The target is the divalent-cation tolerance protein CutA, from Pseudomonadota.

Target sequence: MESILIVTNLPDRERAMALAHRLIEERLAACVNVMADCTSVYHWQGKSETASEVPVLIKTLAQHYVRLEQLILSMHPYELPEIIAVPVTNGLPAYLRWIADETLVSDKK

Starting minibinder sequence: NRKAPSPEKANIILFVNEKFKPIFDKAFEAIDSLGFKDDDEKYLVERAAFDVINEERVKKIKKLLDEYDAQ

Folding the sequences together gives this model.
Amino acid sequence: MESILIVTNLPDRERAMALAHRLIEERLAACVNVMADCTSVYHWQGKSETASEVPVLIKTLAQHYVRLEQLILSMHPYELPEIIAVPVTNGLPAYLRWIADETLVSDKK
Amino acid sequence: NRKAPSPEKANIILFVNEKFKPIFDKAFEAIDSLGFKDDDEKYLVERAAFDVINEERVKKIKKLLDEYDAQ
């Protein structure tokens, strides 16, 4: 029903691409953007850390979130991976329909 | 490193995730077979099932990482 944007950060491009392909193959996402590297700055267990990561942006429906979260977890090597969802509050109607069409299972065999 | 662990710790995490994947798959298959008409109700059941199984996955990861660090 509602479209969402999920953000997760992978440690390298190979893992990010593998996740992206898997999400598309399983029709859990309509589109996945594997972005250029970013620098993440954060505290972990009392220490400030800096890491290079690959952001992955995932366009899907809110109803797929739990299964998508599980797939990301299965492929993610972090102890606490970043996985957050942001609601799409507005968008091009034809594009939002396309997200629904690509992620609603109607042509699986 | 805890967010971006060493290769050895990453392998431990991925190993546990691999062991739990079929348990998650079976739960989702069962939910699919129930034939929910209400998407909100289906989502609530999916969320609950995932959270219960995931609690055990997280406990197992923590236990193995703690054992690794104790060596």

Every structure and every change in binding described here is predicted, not measured.

What happens when the binder has histidine in place of Lys3 and threonine in place of Asn54?

Predicted binding is reduced, and the starting design remains the parent sequence. Lys3, in the binder's N-terminal loop, lies against the target's Tyr42 and Tyr78, whereas histidine meets Trp44 instead. In helix 2, Asn54 grazes the target's Leu73, and threonine makes no lasting contact. This mutant alone cannot show which mutation is responsible.

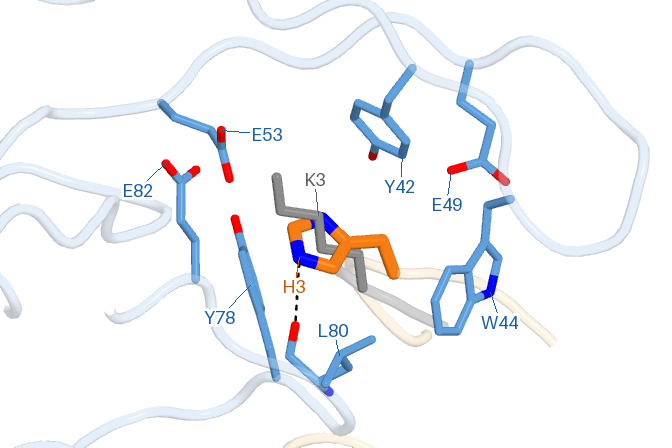
Histidine (orange) in place of Lys3 (gray), with target residues including Tyr42, Trp44 and Tyr78 in blue. Each close-up shows one of several predicted models, with close polar atoms joined by dashes; some don't hold up in repeat predictions, and the text doesn't count them.

How does the binder fare with tyrosine in place of Ile13 and isoleucine in place of Arg47?

It ranks far worse and is dropped. Ile13, in helix 1, rests on the target's Pro77, Tyr78 and Glu79, while Arg47, in helix 2, touches the target's Val66 and forms a salt bridge with Glu69. The mutant cannot be placed reliably, so crowding by tyrosine and loss of the charge pair are only possible explanations.

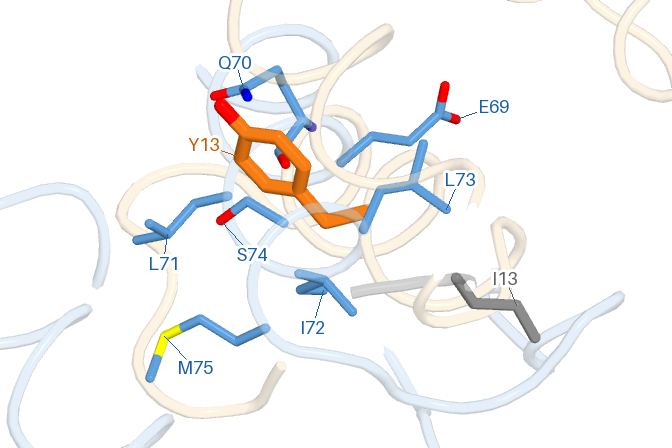
Tyrosine in place of Ile13, overlaid on the parent's pose, with target residues Glu69 through Met75.

What about tryptophan in place of Phe24 and tyrosine in place of Phe28?

Predicted binding is essentially unchanged, and the parent sequence stays. Both positions are in helix 1. Tryptophan covers the target's Gln70 as phenylalanine does. Tyrosine still meets the target's Arg67 and Gln70, but gives up the Val66 contact and a hydrogen bond from its backbone to Arg67, apparently at little net cost.

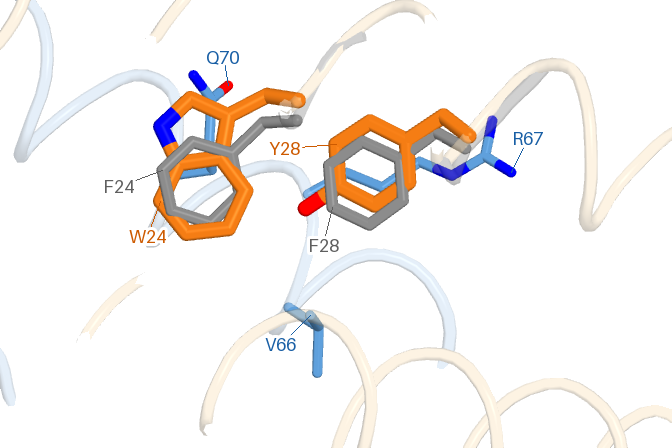
Tryptophan in place of Phe24 and tyrosine in place of Phe28, with the target's Val66, Arg67 and Gln70.

What comes of lysine in place of Ile13 and glycine in place of Lys42?

The mutant is predicted to bind far more weakly, and its position on the target is uncertain. Lysine puts a charge where Ile13 offers a nonpolar surface to the target's Pro77 and Tyr78. Glycine removes a positive charge near the target's Arg67, but may loosen helix 2. Either mutation could be at fault, and neither is kept.

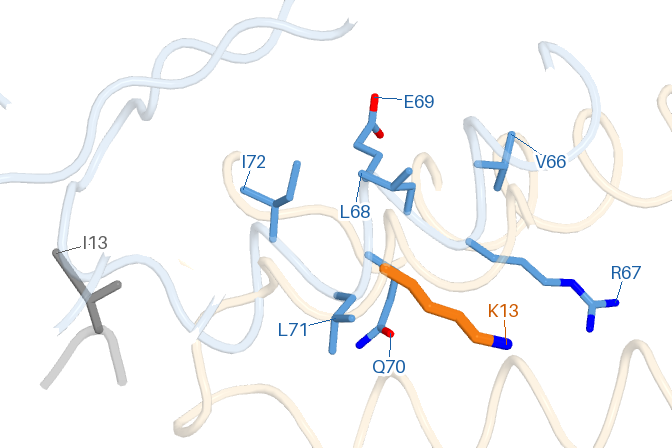
Lysine in place of Ile13, overlaid on the parent's pose, with target residues Val66 through Ile72.

How does the loop respond to tryptophan in place of Arg2 and methionine in place of Lys3?

The pair is predicted to be harmless but brings no gain, so it is set aside. Tryptophan leans on the target's Trp44, as Arg2 does. Methionine retains the target's Tyr78 but not Tyr42, and the binder's Pro5 leaves the target's Pro77. The more hydrophobic side chains find no new partners, which may explain the flat result.

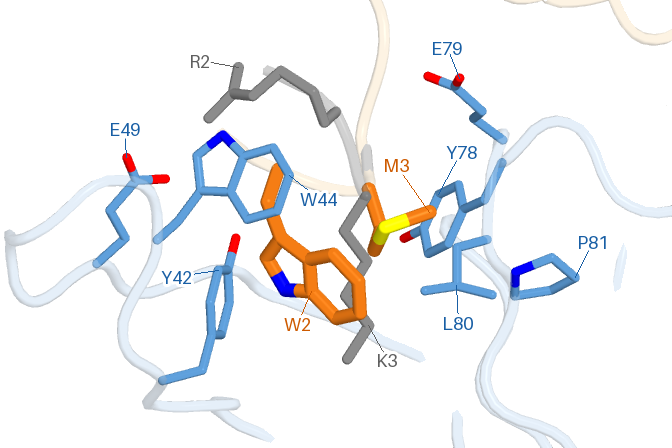
Tryptophan in place of Arg2 and methionine in place of Lys3, with the target's Tyr42, Trp44 and Tyr78.

And proline in place of Arg2, with alanine in place of Asn11?

This mutant ranks about level with the parent sequence, which is retained. Proline preserves the contact with the target's Trp44 and adds Leu80, without evident benefit. Position 11, in helix 1, has no steady partner on the target as either asparagine or alanine.

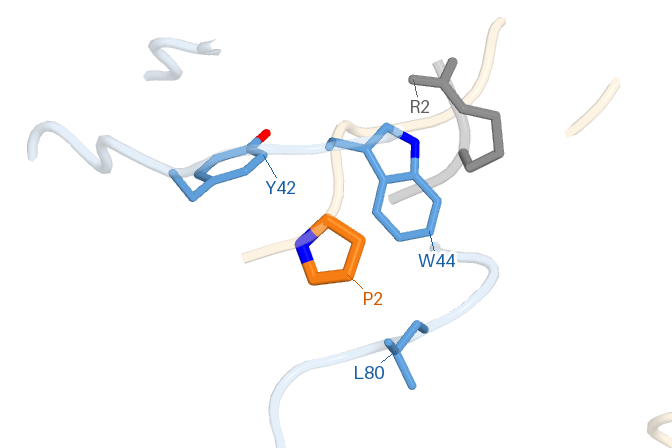
Proline in place of Arg2, with the old binder overlaid on the new pose and the target's Tyr42, Trp44 and Leu80 shown.

What does histidine in place of Lys3 do by itself?

Predicted binding is improved, and this mutant becomes the parent sequence. Histidine trades the target's Tyr42 and Tyr78 for Trp44 and Glu49, forming a hydrogen bond with the latter. The binder's Asn1 also gains a backbone-to-backbone hydrogen bond with the target's Leu80, and the binder's Arg2 now reaches Tyr42, so the loop seems better seated. By inference, the first mutant suffers from threonine at position 54, alone or in combination with histidine.

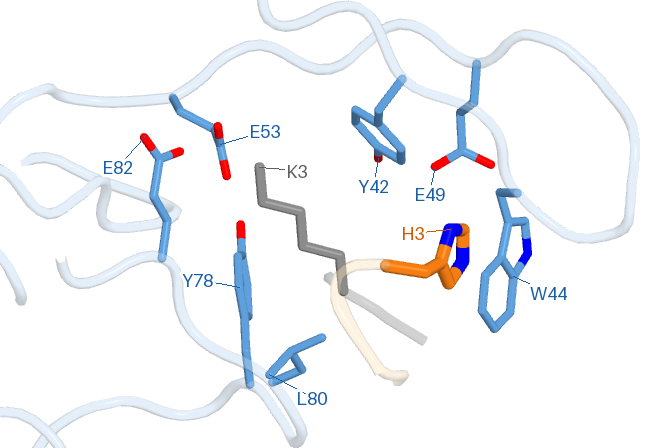
Histidine in place of Lys3, with the target's Tyr42, Trp44, Glu49 and Leu80.

What is the effect of tyrosine in place of both Phe24 and Phe28?

The mutant is inferior by the score and is discarded. Tyr24 adds a hydrogen bond to the target's Gln70, but Tyr28 holds only Arg67, losing Val66, Gln70 and its backbone hydrogen bond. The binder's Phe50 also comes away from the target's Glu69 and Leu73. The new polar contact probably cannot repay the lost packing.

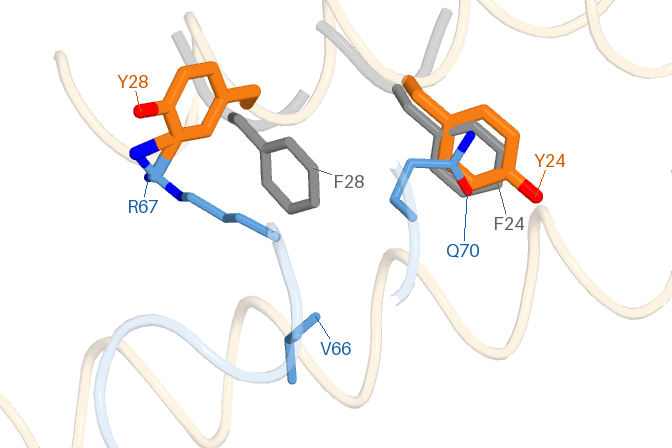
Tyrosine in place of Phe24 and of Phe28, with the target's Val66, Arg67 and Gln70.

Where do glutamine in place of Ala4 and aspartate in place of Glu46 lead?

The mutant is predicted to bind more tightly, and both mutations are carried forward. In the loop, glutamine keeps alanine's contact with the target's Tyr78 and extends to Pro11. In helix 2, the shorter aspartate preserves the contact with the target's Val66 and the salt bridge to Arg67, and now also nestles against that arginine. The binder's Leu65 gains the target's Glu79, though Phe28 of the binder loses its backbone hydrogen bond to Arg67. Added packing may explain the gain, but neither mutation can be credited alone.

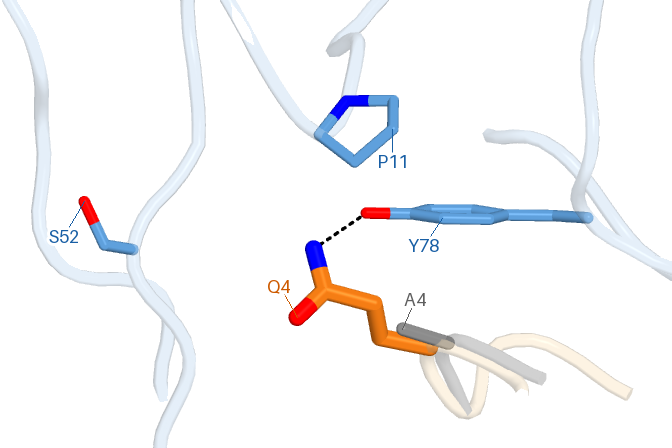
Glutamine in place of Ala4, with the target's Pro11, Ser52 and Tyr78.

What follows from glutamine in place of Asn1 and arginine in place of His3?

Together they are predicted to be helpful, and both enter the parent sequence. Where histidine engages the target's Trp44 and Glu49, arginine lies among Tyr42, Trp44 and Tyr78, forms a salt bridge with Glu53 and hydrogen bonds to the backbone of Leu80, while its own backbone bonds to Glu49. A long, positive side chain appears well suited to this aromatic and acidic site.

Gln1 exchanges asparagine's hydrogen bonds to the target's Glu79 and Leu80 for one from its backbone to Trp44. The binder's Arg2 gives up the target's Tyr42 and salt bridges with Glu53 and Glu82, moving to Glu49 and the backbone of Thr50. With so much of the loop rearranged, the credit belongs to the pair.

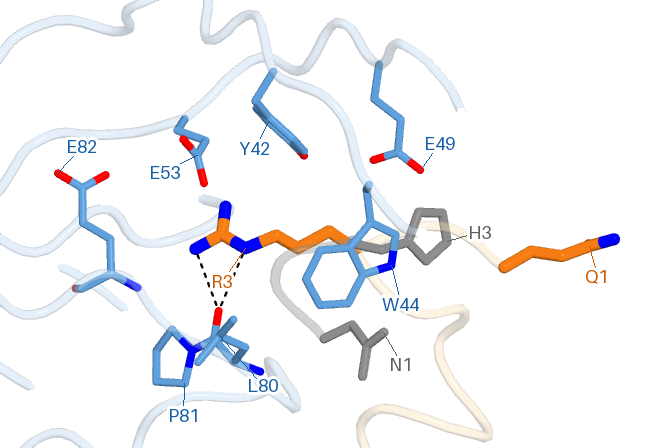
Glutamine in place of Asn1 and arginine in place of His3, with the target's Tyr42, Trp44, Glu49, Glu53 and Leu80.

How does valine in place of Arg3 compare?

Predicted binding is sharply reduced, so arginine stays. Of arginine's partners on the target, valine touches only Trp44, and the binder's Arg2 loses its hold on the target's Glu49 and Thr50. A short, uncharged side chain presumably can neither span the aromatic residues nor replace the salt bridge to the target's Glu53.

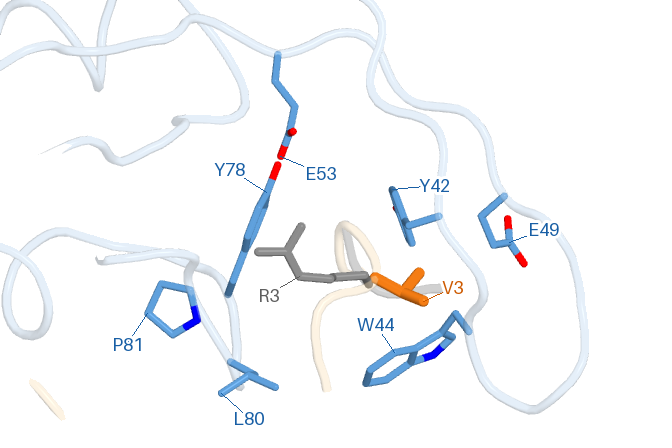
Valine in place of Arg3, with the target's Tyr42, Trp44, Glu53 and Tyr78.

What happens with asparagine in place of Lys21 and alanine in place of Lys42?

Predicted binding is about the same, and neither is adopted. The binder's Lys21 sits near the target's Arg22, and its Lys42 near the target's Arg67, so both mutations remove like-charge pairings. However, asparagine only skims the target's Gln70 and Ser74, alanine has no stable contact, and the binder's Tyr43 and Phe50 lose the target's Gln63 and Glu69, respectively. The repulsion may be mild, or its relief offset by those losses.

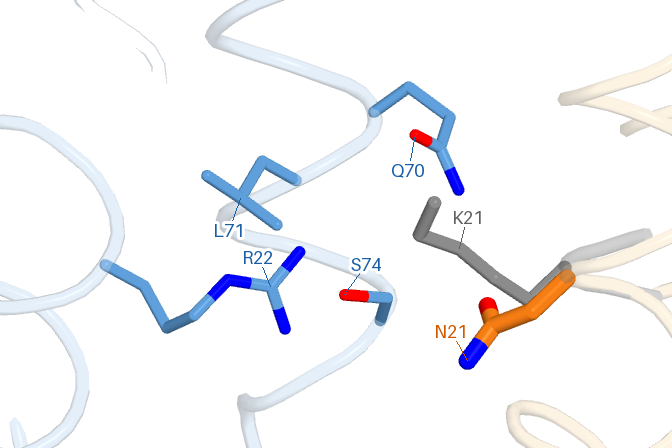
Asparagine in place of Lys21, with the target's Arg22, Gln70 and Ser74.

What about serine in place of both Asn17 and Lys21?

This mutant ranks far worse and is rejected, yielding no dependable model of the complex. In the parent sequence, Asn17 reaches from helix 1 to hydrogen bond with the target's backbone at Leu73 and His76, and rests against Ser74. Serine may be too short to do the same. Since the preceding mutant tolerates losing Lys21, suspicion falls on position 17, though that mutation is not tested alone.

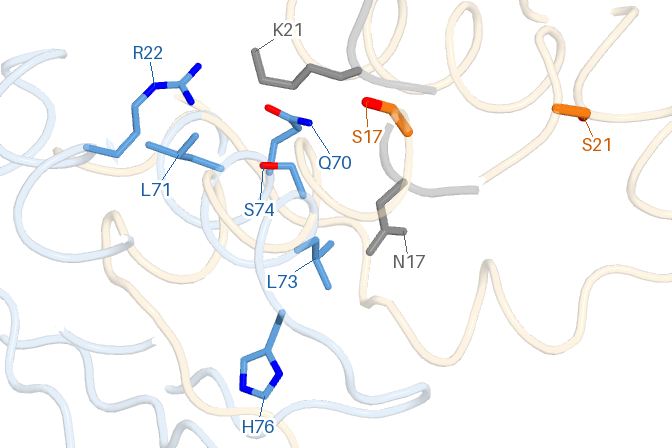
Serine in place of Asn17 and of Lys21, overlaid on the parent's pose, with the target's Arg22, Leu73, Ser74 and His76.

How does the binder take histidine in place of Tyr43?

The mutation is predicted to be neutral and is not carried forward. Tyrosine, in helix 2, lies against the target's Gln63 and Val66, while the smaller histidine only brushes those residues, Ala62 and Tyr65. Close packing here seems to contribute little.

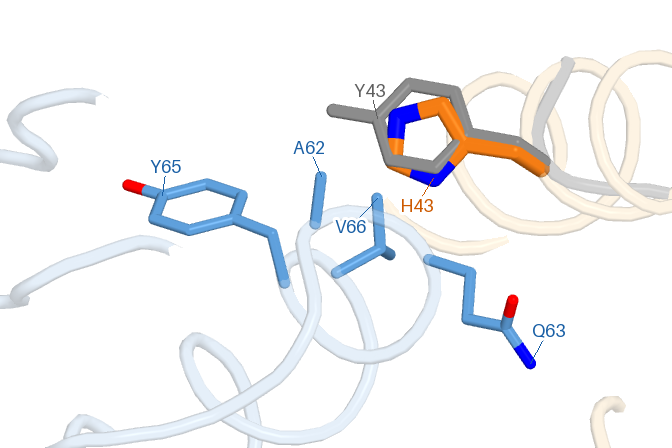
Histidine in place of Tyr43, with the target's Ala62, Gln63, Tyr65 and Val66.

And asparagine in place of Asp39?

It is predicted to be very harmful, so aspartate is retained. Asp39, in helix 2, makes only glancing contact with the target's Gln63, yet the mutant has no trustworthy bound position. The contacts do not explain so large an effect.

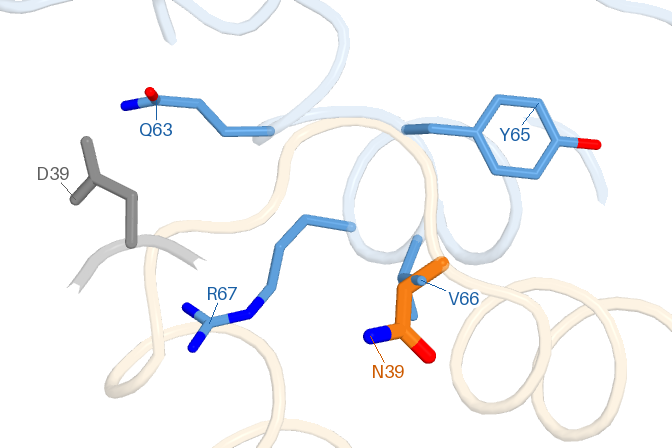
Asparagine in place of Asp39, overlaid on the parent's pose, with the target's Gln63, Tyr65, Val66 and Arg67.

What do histidine in place of Arg57 and phenylalanine in place of Leu65 do?

The mutant is predicted to bind more weakly, and the parent sequence stands. Both positions are in helix 2. Histidine loses arginine's faint touch on the target's Leu73, and phenylalanine scarcely meets the target's Glu79, against which leucine sits. The rigid ring may fit less well, but the two effects cannot be separated.

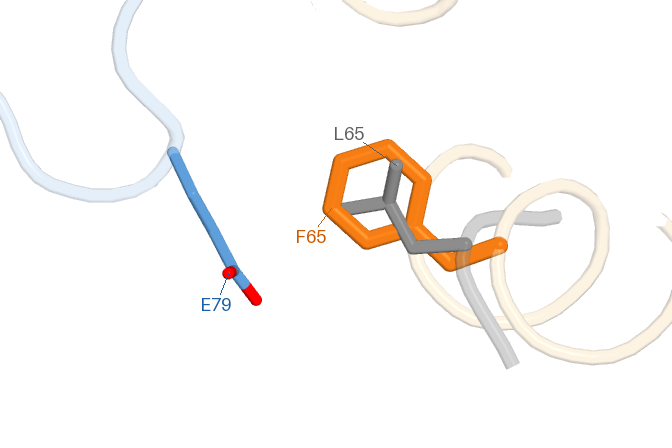
Phenylalanine in place of Leu65, with the target's Glu79.

How does a mutant with serine in place of Phe24 and isoleucine in place of Asn54 rank?

It is far inferior by the score and is dropped. No reliable bound arrangement emerges, so only the old contacts offer clues. Serine removes the ring that covers the target's Gln70, a plausible cost. Asn54 hardly reaches the target's Leu73, but the earlier threonine result suggests that a beta-branched residue, generally less favorable in a helix, could also hurt here.

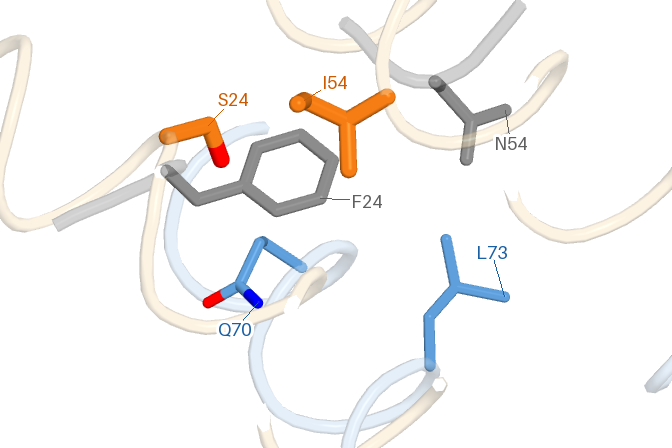
Serine in place of Phe24 and isoleucine in place of Asn54, overlaid on the parent's pose, with the target's Gln70 and Leu73.

What comes of methionine in place of Arg3 and tyrosine in place of Asp46?

Predicted binding is greatly reduced, and neither is kept. Methionine still fits among the target's Tyr42, Trp44 and Tyr78, but lacks the salt bridge to Glu53 and the hydrogen bond to Leu80. Tyrosine keeps the target's Val66 but loses Arg67, salt bridge included. Much of the packing survives, which suggests that one or both charge pairs matter.

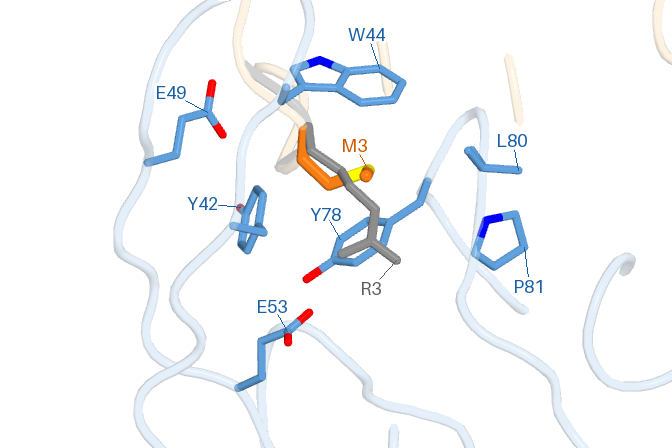
Methionine in place of Arg3, with the target's Tyr42, Trp44, Glu53, Tyr78 and Leu80.

What does tyrosine in place of Ile13 do on its own?

It ranks worse, and isoleucine stays. Tyrosine keeps the contacts with the target's Pro77, Tyr78 and Glu79 and adds a hydrogen bond to Glu79. The binder's loop shifts, however: Arg2 leaves the target's Glu49 and Thr50 for Trp44, and the binder's Arg3 loses its backbone bond to Glu49 while gaining a salt bridge with the target's Glu82. The bulkier side chain may disturb how the loop sits.

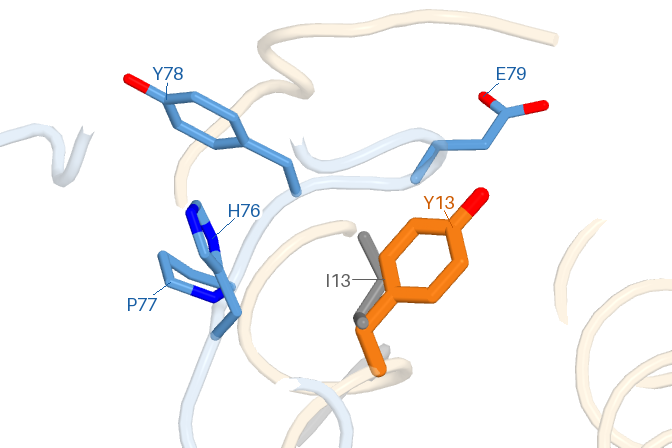
Tyrosine in place of Ile13, with the target's His76, Pro77, Tyr78 and Glu79.

Which design ranks best overall?

It has glutamine in place of Asn1, arginine in place of Lys3 (by way of histidine), glutamine in place of Ala4 and aspartate in place of Glu46. It ranks far better than the starting design, and its interface is predicted with confidence.

Its sequence: QRRQPSPEKANIILFVNEKFKPIFDKAFEAIDSLGFKDDDEKYLVDRAAFDVINEERVKKIKKLLDEYDAQ

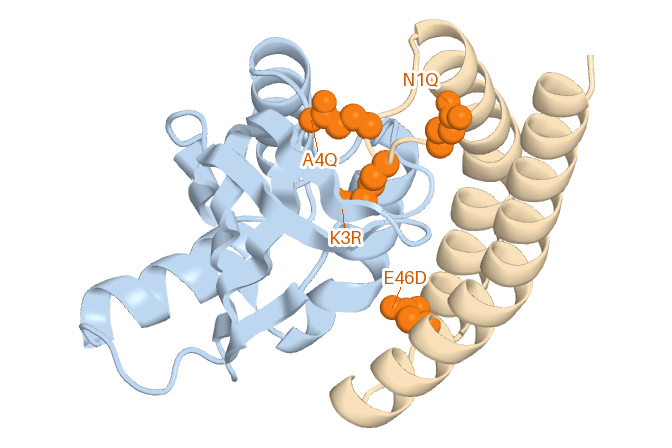
The whole final complex, with the target pale blue, the binder pale orange and the side chains that differ from the start as orange spheres.

What does CutA want from a binder?

In the binder's N-terminal loop, the predictions favor arginine at position 3, long enough to lie among the target's Tyr42, Trp44 and Tyr78 and charged to pair with Glu53. Glutamines at positions 1 and 4 supply hydrogen bonds, though neither is tested alone. In helix 1, they favor a compact nonpolar isoleucine at 13 against the target's Pro77 to Glu79, asparagine at 17 to bond with the target's backbone, and aromatic rings at 24 and 28 over the target's Gln70. The best design also meets the target's Arg67 with Asp32 and Asp46, and the target's Glu69 with Arg47, while its own Phe50 covers the target's Val66 and Leu73.

The predictions disfavor valine at binder position 3, tyrosine at 13 and asparagine at 39. On the less certain evidence of paired mutations, they also disfavor serine at 17 or 24, beta-branched residues at 54, and giving up the salt bridges made by Arg3, Asp46 or Arg47. An extra hydrogen bond brings no predicted gain in the tyrosine mutants that unsettle neighboring contacts.